# Side-chain choices in a minibinder against a PepSY domain

The target was a PepSY domain-containing protein from Pseudomonadota.

Target sequence: MISIFILGLAGCETPDAGGGRKVVASGKEDVDLNAVPAEVIALVRASQPELNVSEAEYETRDGNEYYDVGGTMPDGSELELDITRIDGVWTVVETQRDIEMASTPDAVAQALQSKVAGWSPDRIIESDQGDGVVIYEFFGKDGAGEDTKIEVKYEGGQAEVLVDEWLH

Starting binder: SSSDSLDFNGGRGWFFLLRFARRKDSGLDKIPGLEELEERDLEFPALRAVDEARENPGMTKDELKEAFLRLVRERAAERRAEAEAAAA

All structures and outcomes here came from computational prediction rather than laboratory measurement.

## 1. R22F/R23S/L28I/F44I

With R22F/R23S/L28I/F44I installed, the binder was predicted to be inferior to its parent, the starting design. F22 removed a like-charge pairing with target K28, but S23 gave up the salt bridge to target D30. I44 kept target F139 and D147 while losing T148 and K149, and I28 remained peripheral. The pose also shifted, so no single mutation could be blamed.

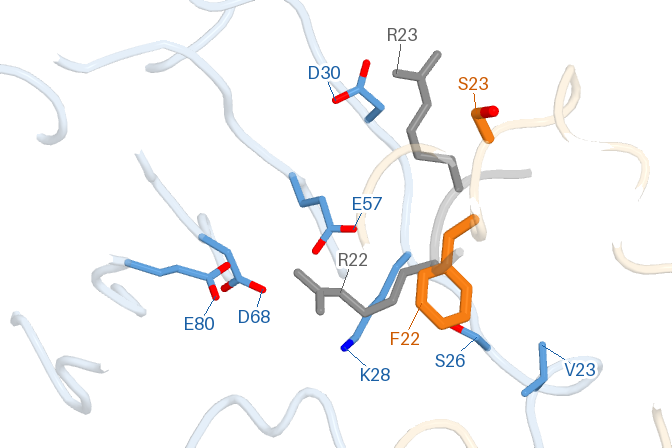
R22F and R23S near target V23, S26, K28 and D30, with old side chains gray, new ones orange and target residues blue. In every panel, a dashed line is a polar contact in that particular model; some don't hold up in repeat predictions, and the text doesn't count them.

## 2. F44R

In predicted binding, F44R versus the parent went to the parent. The phenylalanine, in binder helix 3, had rested against target F139, D147, T148 and K149. Arginine formed a salt bridge with D147 but left the rest of that patch and approached the positive target K141. The ion pair apparently could not replace the ring's broad contact.

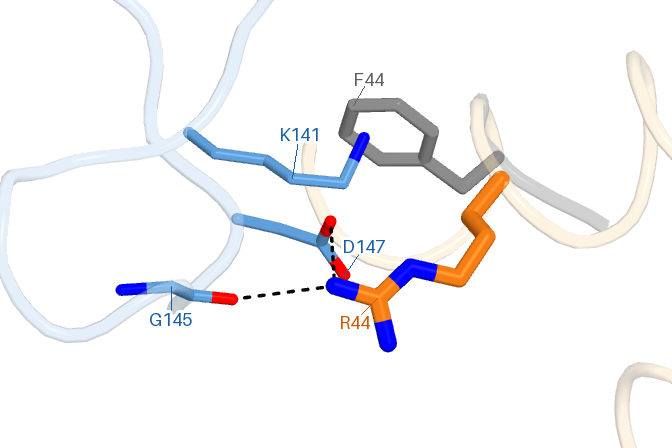
F44R with target K141, G145 and D147, the old binder overlaid on the new pose.

## 3. R19E/E36Y/F44Y/R75Y

Modelled binding was greatly diminished by R19E/E36Y/F44Y/R75Y. No reliable pose emerged, leaving only the old contacts to reason from. Binder R19 had lain among target E55, E57 and E80, where glutamate would probably be repelled. R75Y removed the charge that paired with target D147, F44Y added a hydroxyl to a well-packed ring, and E36Y altered a marginal position.

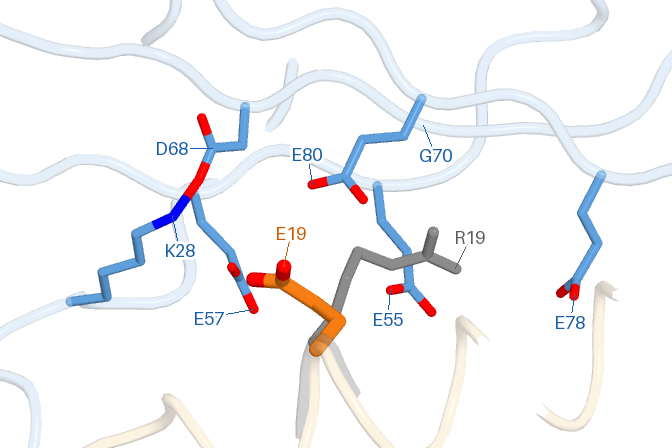
R19E near target E55, E57 and E80, the variant overlaid on the earlier pose.

## 4. F15L/L34I

The effect of F15L/L34I on predicted binding was roughly neutral. In binder helix 2, L15 kept the backbone hydrogen bond to target E78 and traded contact with Q96, R97 and I125 for L79. I34 met target V23 as leucine had. An aromatic ring at position 15 thus seemed dispensable, and the parent was kept.

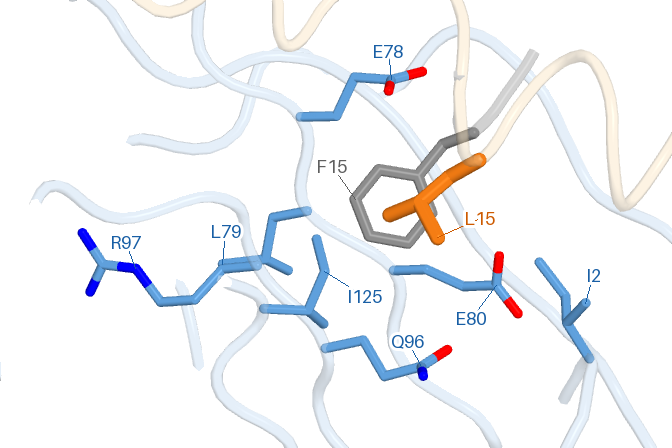
F15L with target E78, L79, Q96, R97 and I125.

## 5. F15V

Carrying F15V, the binder was expected to be weaker than the parent. Valine retained only target E78, losing Q96, R97 and I125 without reaching L79 as leucine had. It may have been too short, and its branching near the backbone also suits helices poorly.

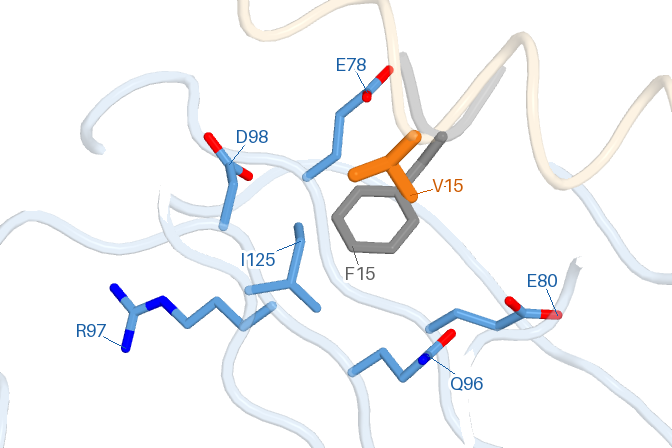
F15V with target E78, Q96, R97 and I125.

## 6. R19V

Between R19V and the parent, the predicted advantage lay with the parent. Valine still touched target E57 but lost the salt bridge to E55 and the contact with E80. This isolated mutation suggested that the acidic cluster preferred a long, positive side chain.

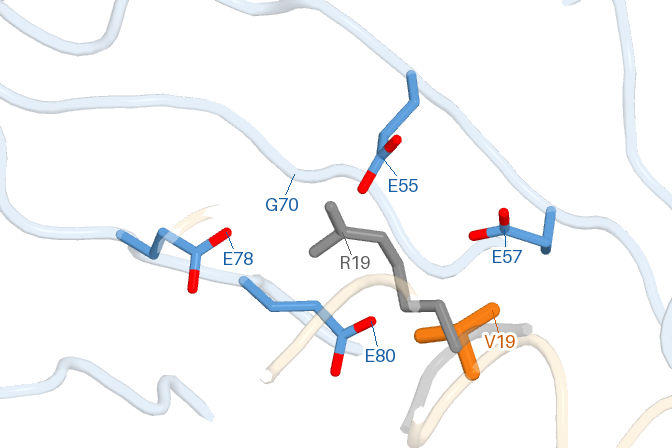
R19V facing target E55, E57 and E80.

## 7. N9H

N9H left computed binding essentially unaffected. The binder's loop asparagine had only grazed target G76, and histidine found no lasting partner, so little was at stake. The parent was retained.

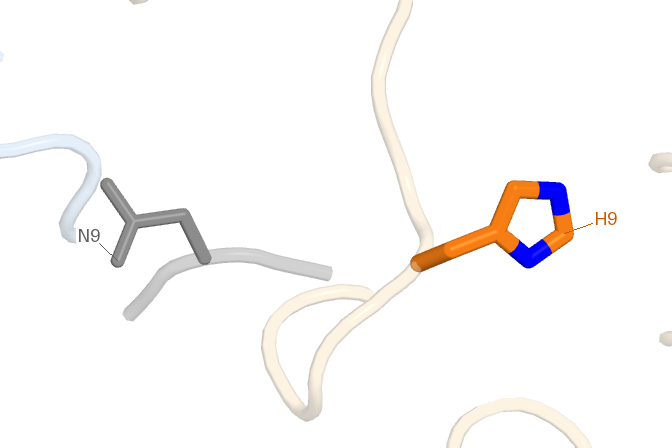
N9H, the old binder overlaid on the new pose, with no target residue near enough to draw.

## 8. R12N/F16W/L37K/L42H

The predicted effect of R12N/F16W/L37K/L42H was severely detrimental, and the complex could not be modelled reliably. Binder R12 had lain against target T72 and E78 and hydrogen-bonded to the G76 backbone, while L37 and L42 had both contacted target V23. Shortening the arginine, putting polar groups beside that valine or enlarging the marginal F16 could each have contributed.

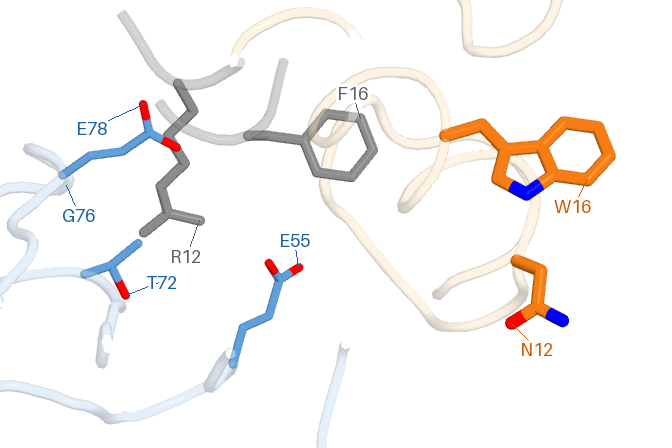
F16W and R12N near target E55, T72, G76 and E78, the variant overlaid on the earlier pose.

## 9. F15Y/R40H

With F15Y/R40H in place, the model gave an inferior binder. H40, at a formerly marginal position, gained a hydrogen bond to target E165. Y15 touched only target E78, and the backbone hydrogen bonds from binder positions 13 and 15 to that residue disappeared. The hydroxyl may have fitted poorly, although the mutations were not separated.

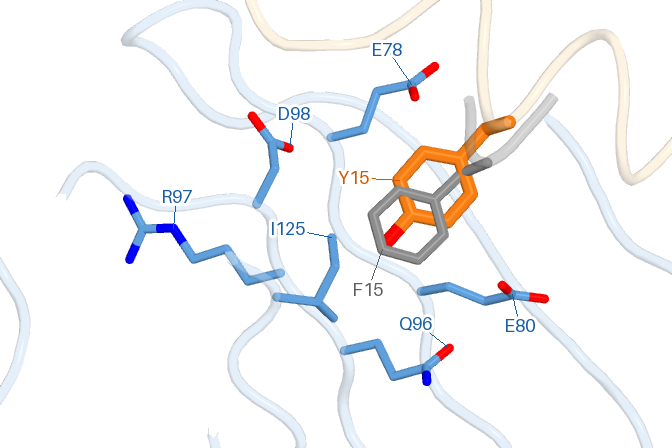
F15Y with target E78, Q96, R97 and I125.

## 10. G10F/F15I/F44R/L47R

G10F/F15I/F44R/L47R fell far behind the parent in predicted binding and yielded no trustworthy pose. F44R had already been unfavorable alone, and I15 shared valine's branching. L47R placed a positive charge where leucine had met target R123, while G10F added bulk to a binder loop skirting target G76, S77 and D98. All were plausible liabilities.

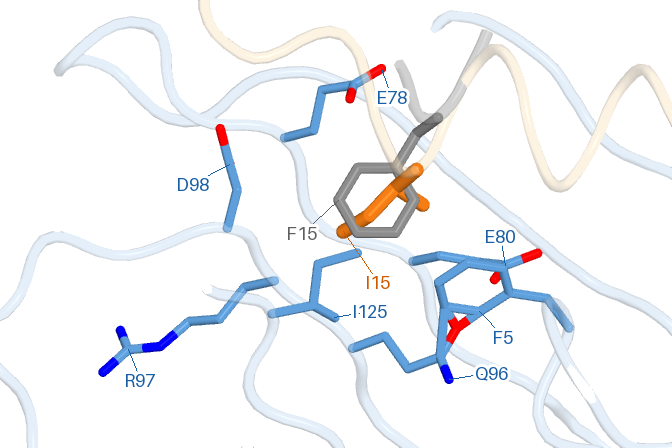
F15I with target E78, Q96, R97 and I125.

## 11. E39Q/F44K

Computed binding was sharply reduced by E39Q/F44K. Q39 preserved the backbone pairing with target R21 and removed a like charge near target E165, a seemingly mild change. K44 held only target D147, abandoning F139, T148 and K149, and binder R23 lost its salt bridge to target D30. The pattern resembled F44R, making lysine the likelier, though unproven, cause.

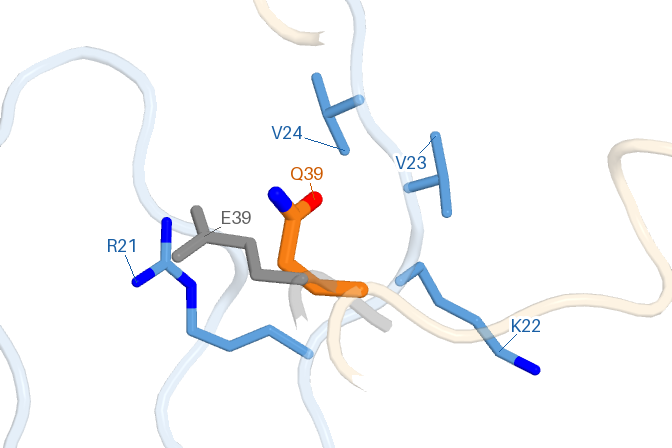
E39Q beside target R21, K22, V23 and V24.

## 12. R23Y/F44L

The effect of R23Y/F44L on modelled binding was unfavorable. Y23 replaced the salt bridge to target D30 with hydrogen bonds to D30 and E57. L44 kept target F139, D147 and T148 but missed K149, and binder R75 lost its pairing with D147. Either the missing charge or the smaller hydrophobic surface might have mattered.

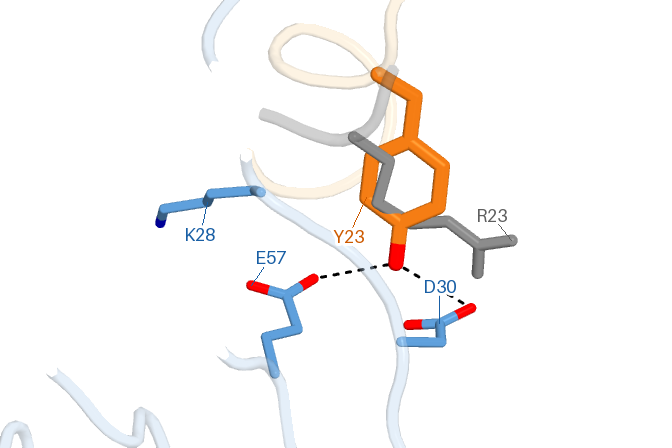
R23Y with target K28, D30 and E57.

## 13. E36H/E38G/E43R/V50Q

With E36H/E38G/E43R/V50Q installed, the binder was predicted to be poorer. R43 turned a like-charge approach to target E137 into a salt bridge but forfeited the bridge to K149. Q50 gained a hydrogen bond to target R123. H36 had no stable partner, and G38 lost the glutamate's contacts with target G19, G20 and K22. The losses apparently outweighed the gains.

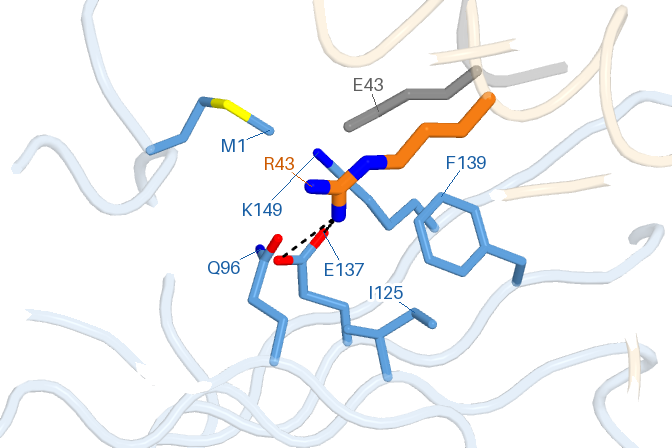
E43R with target E137, F139 and K149.

## 14. F15M

F15M versus the parent gave the predicted advantage to the variant, which became the new parent. Methionine kept the backbone hydrogen bond to target E78 and the contacts with Q96, R97 and I125, while adding L79 and D98. Its long, unbranched chain probably followed this surface better than the rigid rings or shorter branched residues.

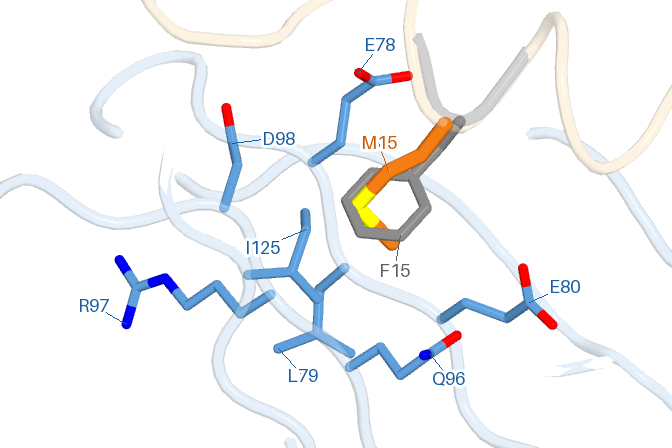
F15M with target E78, L79, Q96, R97, D98 and I125.

## 15. S5K/W14F/R22Y/E82A

Predicted binding was enhanced by S5K/W14F/R22Y/E82A, and all four were carried forward. Y22 kept the backbone hydrogen bond to target S26, lay against S26 and K28, and added backbone pairing with K28. F14 preserved tryptophan's contacts with target R123, I125 and F139, while positions 5 and 82 stayed off the interface. The contacts pointed to tyrosine, but it was never tested alone.

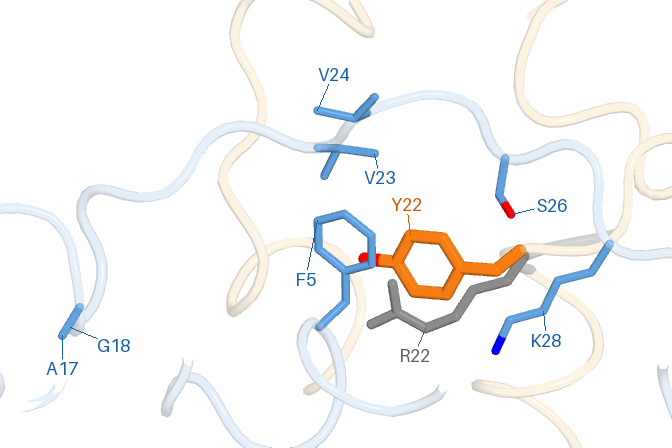
R22Y with target V23, S26 and K28.

## 16. G11R/L18R

The effect of G11R/L18R on computed binding was favorable, and both were kept. Where glycine had only brushed target R123, R11 reached S77, formed salt bridges with D98 and E100, and hydrogen-bonded through its backbone to R123. R18 exchanged leucine's contact with target I6 for a hydrogen bond to Q96 and a salt bridge to E137, despite nearby K149. Both arginines found acidic partners, so either or both may have helped.

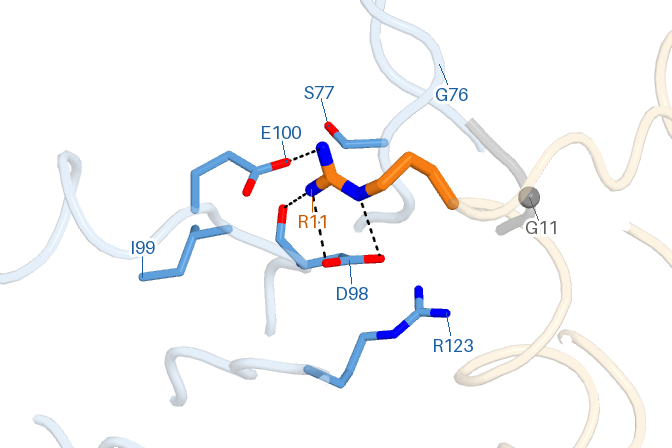
G11R with target S77, D98, E100 and R123.

## What the predictions favored

The last variant was the best overall, with a confidently modelled interface and far better predicted binding than the start. It carried S5K/G11R/W14F/F15M/L18R/R22Y/E82A.

Final binder: SSSDKLDFNGRRGFMFLRRFAYRKDSGLDKIPGLEELEERDLEFPALRAVDEARENPGMTKDELKEAFLRLVRERAAERRAAAEAAAA

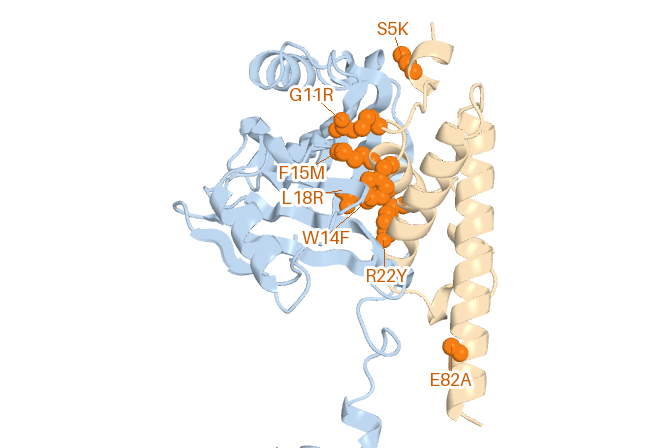
The final complex, with the target pale blue, the binder pale orange and side chains differing from the start as orange spheres.

The clearest preferences came from single mutations. The predictions favored flexible methionine at binder position 15, over target E78–R97 contacts and I125; arginine at 19, facing the target's E55, E57 and E80; and phenylalanine at 44, against target F139 and D147–K149.

Combined mutations gave weaker support for arginines at binder positions 11, 18 and 23, paired respectively with target D98 and E100, E137, and the acids around D30. They were also consistent with aromatics at 14 and 22, beside target I125 and K28, and with leucines near target V23. Backbone hydrogen bonds from binder residues 13–16 to target E78, and from 37 and 39 to target V23 and R21, framed the final interface.

The predictions argued against valine at binder positions 15 and 19, and against replacing F44, especially with a positive residue. Added charge appeared useful where it reached an acidic partner without sacrificing broad packing.